Interviewer: The target is a putative membrane protein from Sphingomonas, and the sequence used may be one domain of it.
Target sequence: MILATSALAVSVTAVSAQTTPPIAGQSAPSFVAAASDANTYAIKASEMALSKAQRDDVKAYAKRVLDENRTLQKSLLASLRDNQRTIRTPSSALSSDRASLLSLLQKAPRGSFDNLFLTQATQVQDRAWSVYKGYAEDGTDPALKQIAIGAVQQEEQELTAGKALLPAALAGDQ
Starting binder: QDESDWEERMRRFRREFERLRAELMRKARRGSPEEAEFYREFIRSFDRADPRGMRQFLQILAILLAQ

Backbone model:
């Protein structure tokens, strides 16, 4: 008698939060503009949260995001000083979408500020991950590629930490 | 995606927002001057957004209405 073993191991696949796919084929100028826009938003939103957040853990998160993104932005801008290539210094002005997010955050009622900040921050970090991961994968500028490689881990850690601070109902990716 | 998929997503997001607009306006009328300005700015921001921005604003709106 042949014993048929048909043990079906149904592992619970992590129905993990879906991230936006990495952005392929970015030019160095486009990467710099998108990265700088995300970093600038993170800095400005986190500065707001240091003064306006109600929860101490949200303030601590904002300080971490602020410090990390100031360092990342400084590294990005320093990489543009190579006199053998010309990539324009990105504008310090936010894109219209990011400026709208910041305007909403500035006007948020006190009871809504913390959850709005965390929701916006994690959404921007998800997009920033796609920008950095895409350039880390197929970027052609060696210095910018190195920055992108380092920034991927930072964005993943910031995203994970921010989602952990949201109520479970709001932390869902759908 | 092609132009028709984009336009259909835009229409769907706008319809969802329009269903919720009345509640936003009620909150604006019943809130402080700061709350009223926030809800009016939210409407302006949604009206300016592309489809990805519209999805972001709808997610934010769900948070605000749950409070």
């Amino acid at each position: 008698m042949i014993l048929a073993t048909s043990a079906l191991a149904v592992s619970v696949t992590a129905v993990s939060a879906q991230t936006t796919p990495p952005i392929a084929g970015q030019s160095a100028p486009s990467f710099v503009a998108a990265a700088s826009d995300a970093n600038t938003y993170a800095i400005k939103a986190s500065e707001m949260a240091l003064s306006k957040a109600q929860r101490d853990d949200v303030k601590a998160y904002a300080k971490r995001v602020l410090d990390e993104n100031r360092t990342l932005q400084k590294s990005l801008l320093a990489s543009l000083r190579d006199n053998q290539r010309t990539i324009r210094t990105p504008s310090s002005a936010l894109s219209s979408d990011r400026a709208s997010l910041l305007s909403l955050l500035q006007k948020a009622p006190r009871g809504s500020f913390d959850n709005l900040f965390l929701t916006q921050a994690t959404q921007v970090q998800d997009r920033a991950w796609s920008v950095y991961k895409g350039y880390a994968e197929d970027g052609t500028d060696p210095a910018l590629k190195q920055i992108a490689i380092g920034a991927v881990q930072q964005e993943e850690q910031e995203l994970t930490a921010g989602k952990a601070l949201l109520p479970a109902a709001l932390a869902g990716d759908q | 995606q092609d132009e028709s998929d984009w336009e259909e997503r835009m229409r769907r997001f706008r319809r969802e927002f329009e269903r919720l607009r009345a509640e936003l306006m009620r909150k604006a009328r019943r809130g402080s001057p700061e709350e009223a300005e926030f809800y009016r700015e939210f409407i302006r921001s949604f009206d300016r957004a592309d489809p990805r921005g519209m999805r972001q604003f709808l997610q934010i709106l769900a948070i605000l209405l749950a409070q």

Designer: Everything described here, poses and outcomes alike, is what a structure prediction model expects, and real binding may differ.

Interviewer: Trial 1 takes the starting binder as the reference and makes three substitutions: Phe38Tyr, Gln56Asp and Ile63Val. Are they bad news for binding?

Designer: No, good news: binding is predicted to rise, and this becomes the reference. Phe38, on the binder's second helix, packs on the target's Leu104, Lys107, Ala108, Pro109 and Leu116. Tyr38 keeps all but Leu116, and its side chain adds a hydrogen bond to the backbone of Leu104. On the third helix, Asp56 still packs on the target's Gln123 and gains a salt bridge with Arg127, while Val63 touches Asn115 and Leu116 as well as Thr119 and Leu170. A likely reason is the added polar and charged pairing, but the three changes can't be separated.

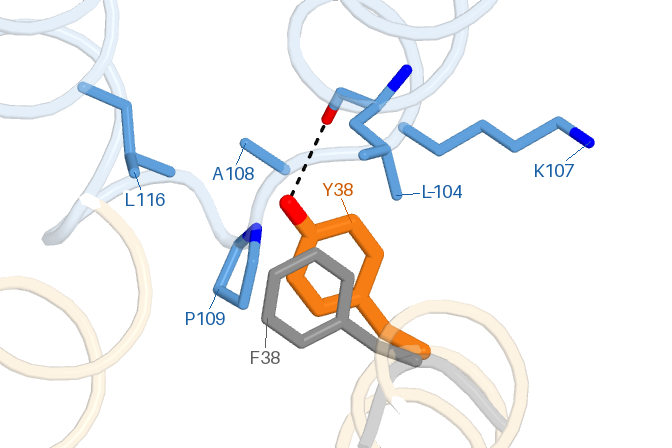
Phe38Tyr, with the old side chain in gray, the new one in orange and the target's Leu104, Lys107, Ala108, Pro109 and Leu116 in blue. Here and below, any dashes link polar atoms that lie close in one sampled model; a bond that most other predictions lack is treated as absent in the text.

Interviewer: Trial 2 brings Ser45Asp, Arg55Lys, Leu64Arg and Ala66Gly. Keep or toss, binding-wise?

Designer: Toss; binding is predicted to worsen by a large margin, so the reference stays. The model no longer settles on a pose it trusts, which leaves no new contacts to read. In the reference, the binder's Leu64 packs on the target's Leu116, and Arg55 hydrogen-bonds to the backbone of Gln18. Ser45 only grazes Leu104, and Ala66 has no lasting contact. Putting a charge where Leu64 meets a greasy partner may be part of the trouble, though any of the four could contribute.

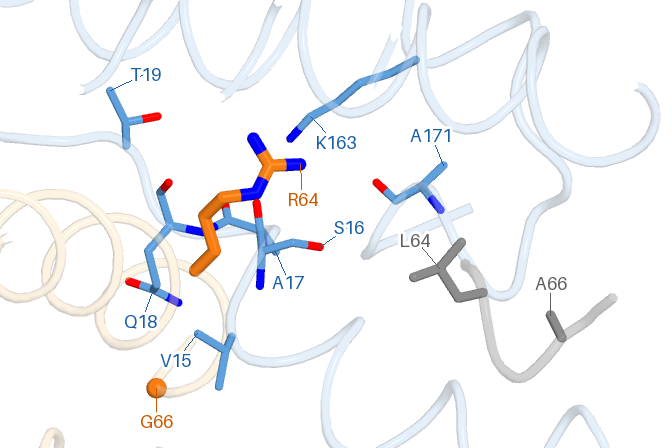
Leu64Arg and Ala66Gly, with the target's Val15, Ser16, Ala17, Gln18, Thr19, Lys163 and Ala171.

Interviewer: Trial 3 pairs Glu16Arg, on the first helix, with Gly31Ser, in a loop. Expected to be affinity-enhancing or affinity-reducing?

Designer: Expected to be enhancing, and the pair is carried forward. The local contacts don't show why. Glu16 gives up a hydrogen bond to the target's Ser11, Arg16 finds no stable partner, and residue 31 touches nothing before or after. What changes is the pose: the binder's Glu35 and Tyr39 now reach the target's Pro109, and Gln67 reaches Gly111. The gain may come from that shift, but the contacts don't say which substitution causes it.

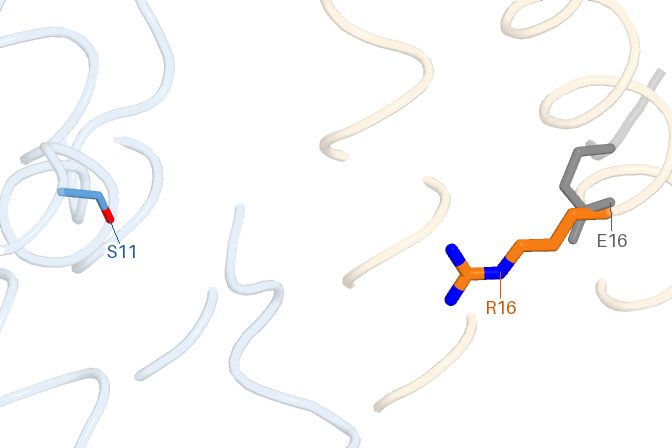
Glu16Arg, with the target's Ser11.

Interviewer: Trial 4 has Glu35Ala, Tyr38Ser, Glu41Met and Gln67Asn. Is that set bad news for binding?

Designer: Yes, binding is predicted to suffer, and the reference is kept. Ser38 loses the hydrogen bond to Leu104's backbone and keeps only Lys107 of Tyr38's four packing partners. Met41 can't form the salt bridge that Glu41 makes with the target's Lys107. Ala35 loses Pro109, and Asn67 has only a light touch on Gly111 and Ser112. The binder shifts and makes some new contacts, such as Glu34 with Lys107. The small Ser38 probably fills the site poorly, but four changes share the result.

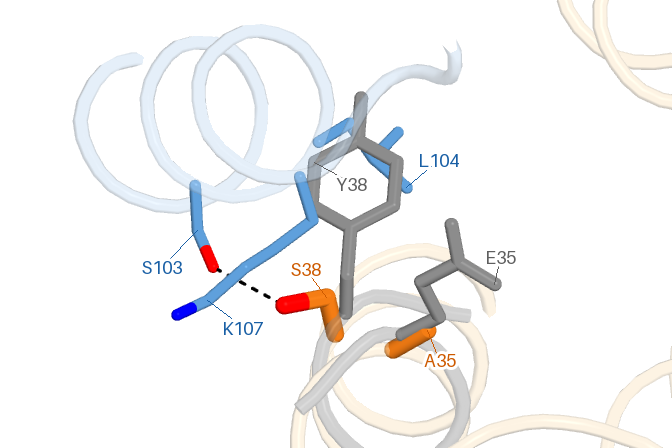
Tyr38Ser and Glu35Ala, with the target's Ser103, Leu104 and Lys107.

Interviewer: Trial 5 tests Glu18Arg, Tyr38His and Gln67Ala. Keep or toss?

Designer: Toss; the predicted loss is large, and the reference is unchanged. The contacts don't account for its size. His38 packs on the same four target residues as Tyr38 and swaps the hydrogen bond to Leu104's backbone for one to Lys107's. Ala67 gives up Gly111 but still meets Ser112, and residue 18 has no steady contact either way. The pose also moves, and the binder's Tyr39 comes away from Pro109.

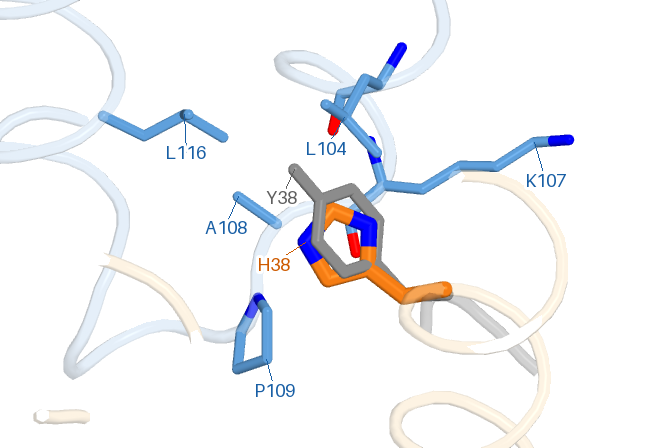
Tyr38His, with the target's Leu104, Lys107, Ala108, Pro109 and Leu116.

Interviewer: Trial 6 combines Tyr38Trp, Glu41Asp and Gln67Gly. Is it expected to enhance affinity or reduce it?

Designer: Expected to reduce it, by a lot, so the reference holds. Trp38 looks good on paper: it bonds to the backbone of both Leu104 and Lys107, and it packs on Leu116 as well as Tyr38's partners. Elsewhere there are losses. Asp41 keeps the negative charge but is shorter than Glu41, and the salt bridge with Lys107 disappears. Gly67 has no side chain to touch Gly111 or Ser112. Those losses may outweigh the larger aromatic ring, though the trial can't prove it.

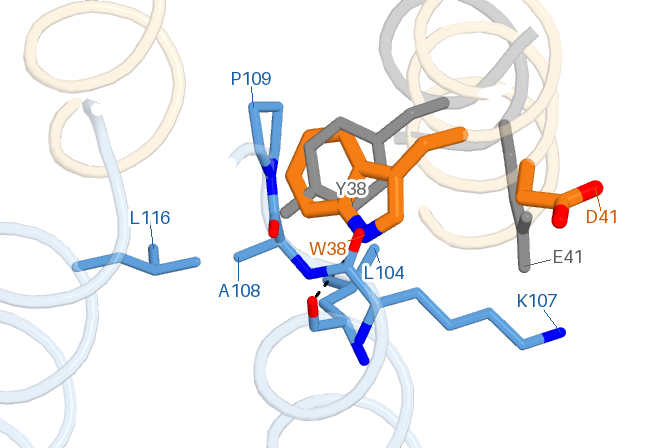
Tyr38Trp and Glu41Asp, with the target's Leu104, Lys107, Ala108, Pro109 and Leu116.

Interviewer: Trial 7 offers Asp50Pro, Arg52Glu and Ile60Gln. Real talk: bad news for binding?

Designer: No, very good news: binding is predicted to rise strongly, and all three substitutions join the reference. On the third helix, Ile60 packs on the target's Leu116. Gln60 keeps that contact, packs on Gln120 too, and hydrogen-bonds to both Gln120 and Gln123. Nearby, Arg52 sits close to the target's Arg127, like charge facing like; Glu52 removes that clash, though it only brushes Arg127. Residue 50 has no steady contact in either design. Better-matched polarity and charge are the likely reason, with the credit shared.

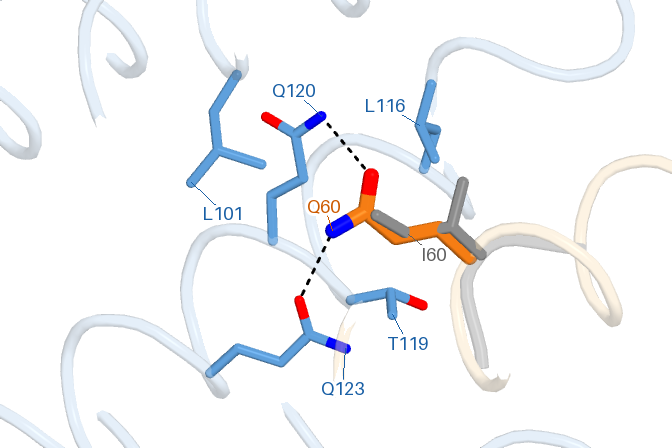
Ile60Gln, with the target's Leu101, Leu116, Thr119, Gln120 and Gln123.

Interviewer: Trial 8 goes with Arg16Leu, Asp56Met and Phe57Tyr. Keep or toss, binding-wise?

Designer: Toss; binding is predicted to worsen, and the reference stays put. In this reference Arg16 forms a salt bridge with the target's Asp173, which Leu16 can't do. Met56 gains packing on Leu101 but loses both the salt bridge with Arg127 and the backbone hydrogen bond to Gln123. Tyr57 packs on Leu104 just as Phe57 does. Losing two charge pairs is a plausible cause, and the contacts give no sign that Tyr57 is to blame.

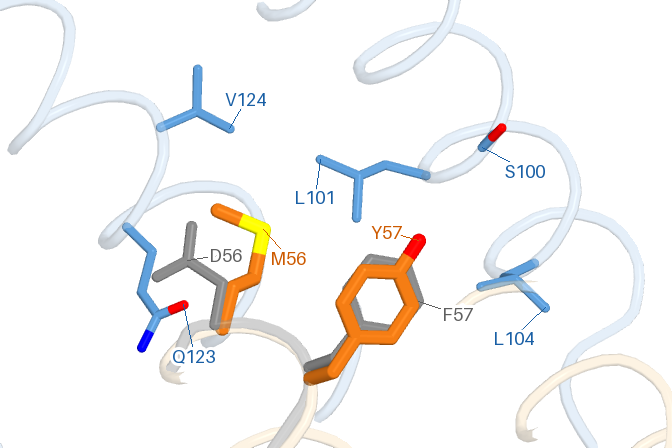
Asp56Met and Phe57Tyr, with the target's Ser100, Leu101, Leu104, Gln123 and Val124.

Interviewer: Trial 9 changes four positions: Arg16Ser, Glu35Phe, Glu52Ser and Asp56Asn. Enhancing or reducing?

Designer: Expected to be strongly reducing, so nothing is carried forward. The model finds no pose it is sure of, and only the reference's contacts can be discussed. There, Arg16 pairs with the target's Asp173, Asp56 pairs with Arg127, Glu35 packs on Pro109, and Glu52 lightly touches Arg127. All four substitutions remove a charge, which may weaken a site that relies on charge pairs. Which one matters most is unknown.

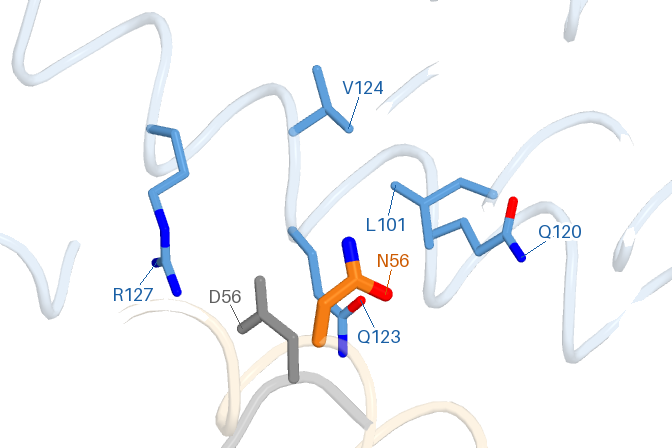
Asp56Asn, with the target's Leu101, Gln120, Gln123, Val124 and Arg127.

Interviewer: Trial 10 puts in Glu41Pro, Asp56Pro and Gln67Met. Bad news for binding?

Designer: Yes, binding is predicted to suffer badly, and the reference remains. Again no trustworthy pose emerges. Glu41 and Asp56 lie within helices and form salt bridges with the target's Lys107 and Arg127. Proline carries no charge and tends to break helices, so the binder's own fold may be disturbed as well as its contacts. Gln67 makes only light contact here, and Met67's effect can't be read.

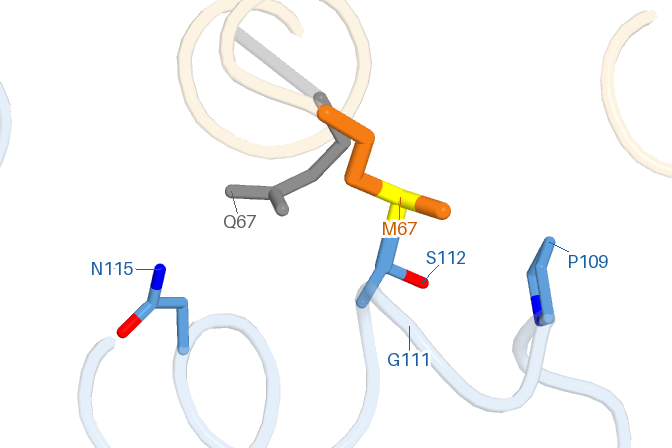
Gln67Met, with the target's Pro109, Gly111, Ser112 and Asn115.

Interviewer: Trial 11 is Phe42Val, Gln59His and Ala62Tyr. Keep or toss?

Designer: Toss; a large predicted loss leaves the reference in place. Val42 still packs on the target's Leu104, but it is smaller than Phe42. His59 keeps the hydrogen bond to Gln123 and loses packing on Asp173. Tyr62 touches Leu170 as faintly as Ala62 does, despite its bulk. Around them, Asp56 and Gln60 both lose hydrogen bonds to Gln123. That loosened polar network may explain part of the drop.

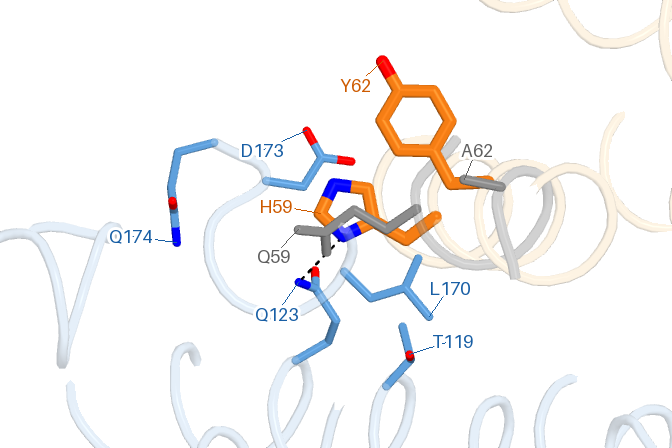
Gln59His and Ala62Tyr, with the target's Thr119, Gln123, Leu170, Asp173 and Gln174.

Interviewer: Trial 12 has Tyr38Gln, Gln59Thr, Val63Tyr and Ala66Met. Expected to enhance affinity or reduce it?

Designer: Expected to reduce it greatly, and the reference doesn't change. The model loses confidence in the pose. In the reference, Tyr38 covers the target's Leu104 to Pro109 stretch, Gln59 bonds to Gln123, and Val63 packs among Asn115, Leu116, Thr119 and Leu170. Ala66 barely meets Leu170. Gln38 gives up an aromatic ring, and Tyr63 may be too bulky for a spot that holds valine, but the trial doesn't separate them.

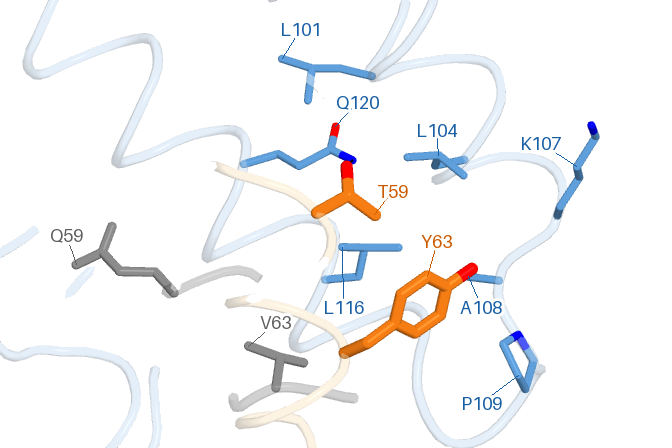
Val63Tyr and Gln59Thr, with the target's Leu101, Leu104, Lys107, Ala108, Pro109, Leu116 and Gln120.

Interviewer: Trial 13 brings Ser45Val, Arg48Ala, Arg55Ala and Phe57Tyr. Is this bad news?

Designer: No, good news: binding is predicted to improve, and the set becomes part of the reference. Ser45, on the second helix, barely meets the target's Leu104, whereas Val45 packs on it. Tyr57 moves its packing from Leu104 to Leu101. Arg48 has no steady contact to lose, and Arg55 had only a faint one with Gln174. A greasy side chain against a leucine is a sensible source of the gain, although all four arrive together.

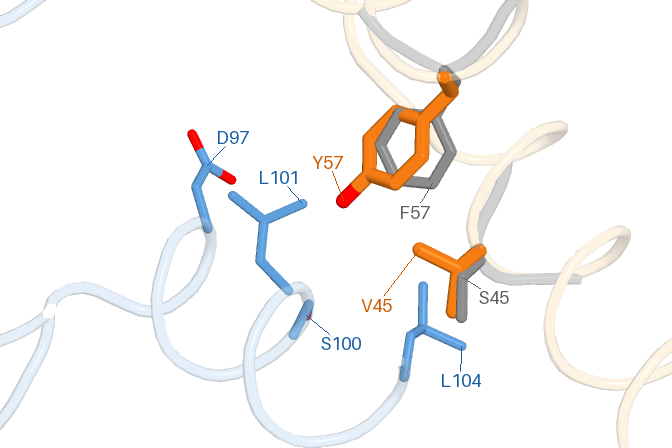
Phe57Tyr and Ser45Val, with the target's Asp97, Ser100, Leu101 and Leu104.

Interviewer: Trial 14 makes Ser4Gly, Met25Leu and Gln67Ala. Keep or toss?

Designer: Either. Binding is predicted to be about the same, so the reference is retained. Residues 4 and 25 have no steady contact with the target before or after. Ala67 loses Gln67's packing on Gly111 but still meets Ser112. The longer side chain at this loop position probably contributes little in this design.

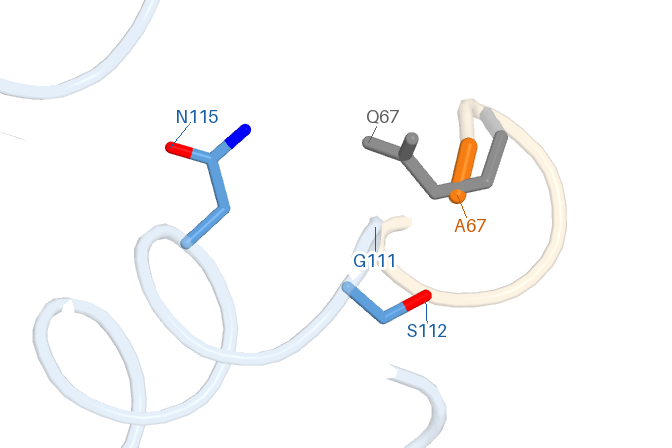
Gln67Ala, with the target's Gly111, Ser112 and Asn115.

Interviewer: Trial 15 tries Arg9Tyr, Gly53Ile and Ala62Val. Enhancing or reducing?

Designer: Expected to be neither, and the reference stays. Ile53 gains packing on the target's Asp97, but a greasy side chain gets little from a charged partner, which may be why it doesn't help. Residue 9 stays free of the target, and Val62 touches Leu170 as lightly as Ala62. The binder's Gln59 loses its hydrogen bond to Gln123, with no clear predicted cost.

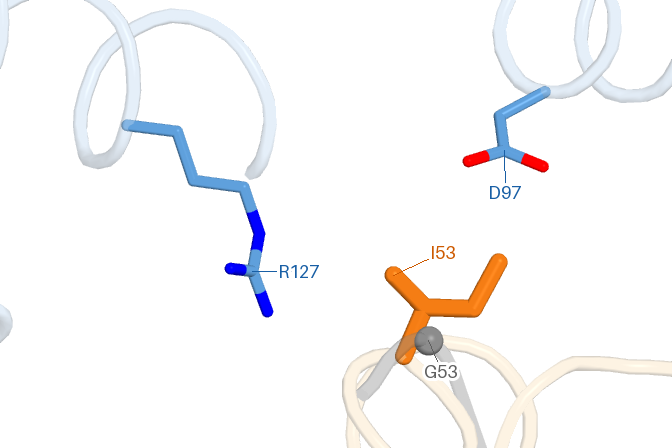
Gly53Ile, with the target's Asp97 and Arg127.

Interviewer: Trial 16 pairs Glu41Tyr with Ala62Val. Bad news for binding?

Designer: No, it's neutral news: predicted binding is about the same, and the reference isn't replaced. Tyr41 gives up the salt bridge with the target's Lys107, but it hydrogen-bonds to Ser103 and packs on Ser103, Leu104 and Lys107. One kind of contact seems to make up for the other. Val62 again makes only light contact, now with Leu170 and Asp173.

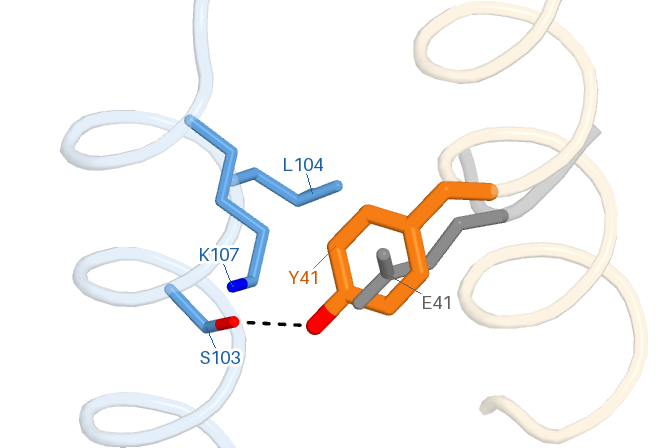
Glu41Tyr, with the target's Ser103, Leu104 and Lys107.

Interviewer: Trial 17 has Tyr39Phe, Tyr57Arg and Gln67Met. Keep or toss?

Designer: Toss; binding is predicted to worsen, and the reference stands. Phe39 loses Tyr39's packing on the target's Pro109, and Arg57 loses Tyr57's packing on Leu101. Met67 trades Gly111 for Pro109 and keeps Ser112. Swapping an aromatic ring for a charge beside Leu101 is a plausible cause, but the blame is shared.

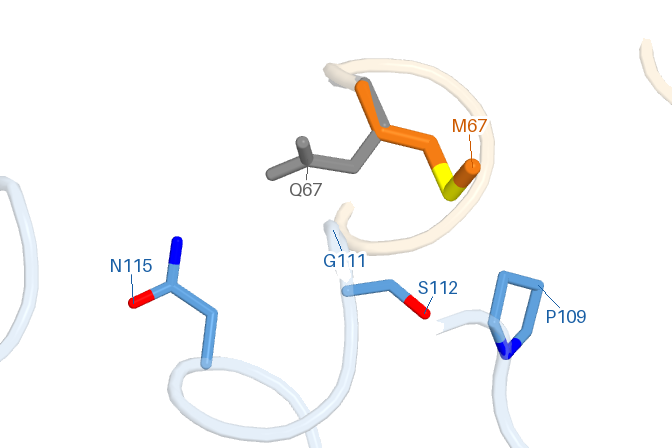
Gln67Met, with the target's Pro109, Gly111, Ser112 and Asn115.

Interviewer: That completes the trials. Which design comes out on top?

Designer: The one from trial 13, predicted to bind far better than the starting binder, with a confidently modelled interface.
Final design: QDESDWEERMRRFRRRFERLRAELMRKARRSSPEEAEYYREFIRVFDAAPPEGMADYLQQLAVLLAQ

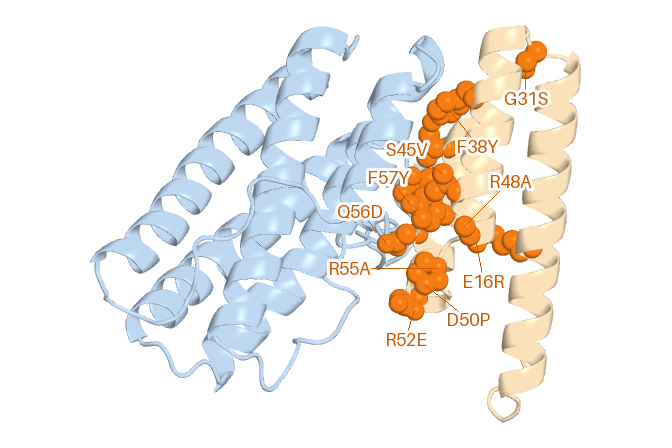
The whole final complex, with the target in pale blue, the binder in pale orange and the side chains that differ from the start as orange spheres.

Interviewer: So what does this target want from a binder?

Designer: The predictions favor two neighboring helices, the binder's second and third, each with its own job.

On the second helix, position 38 favors tyrosine, which covers the target's Leu104, Lys107, Ala108 and Pro109 and bonds to Leu104's backbone. Sets containing serine, histidine, tryptophan or glutamine there all rank lower, though never tested alone. Position 41 should engage Lys107: glutamate does so by charge, and tyrosine seems an equal substitute. Sets with methionine, aspartate or proline there do worse. Positions 42 and 45 favor greasy side chains against Leu104, and Glu35 and Tyr39 add contact with Pro109.

On the third helix, position 56 favors aspartate, facing Arg127; sets that replace it with methionine, asparagine or proline all fall back. Position 60 favors glutamine, which can bond to Gln120 and Gln123 while still packing on Leu116. Position 57 favors an aromatic side chain near Leu101 and Leu104, and position 63 a compact greasy one.

Some places are forgiving. Ala62Val is neutral in two sets, and Gln67Ala is neutral in one, despite appearing in an earlier losing set.

What to avoid is positive charge near Arg127, charge against the leucines, and proline inside the contacting helices. Most of these lessons rest on substitutions made together, so each is a good candidate for testing alone.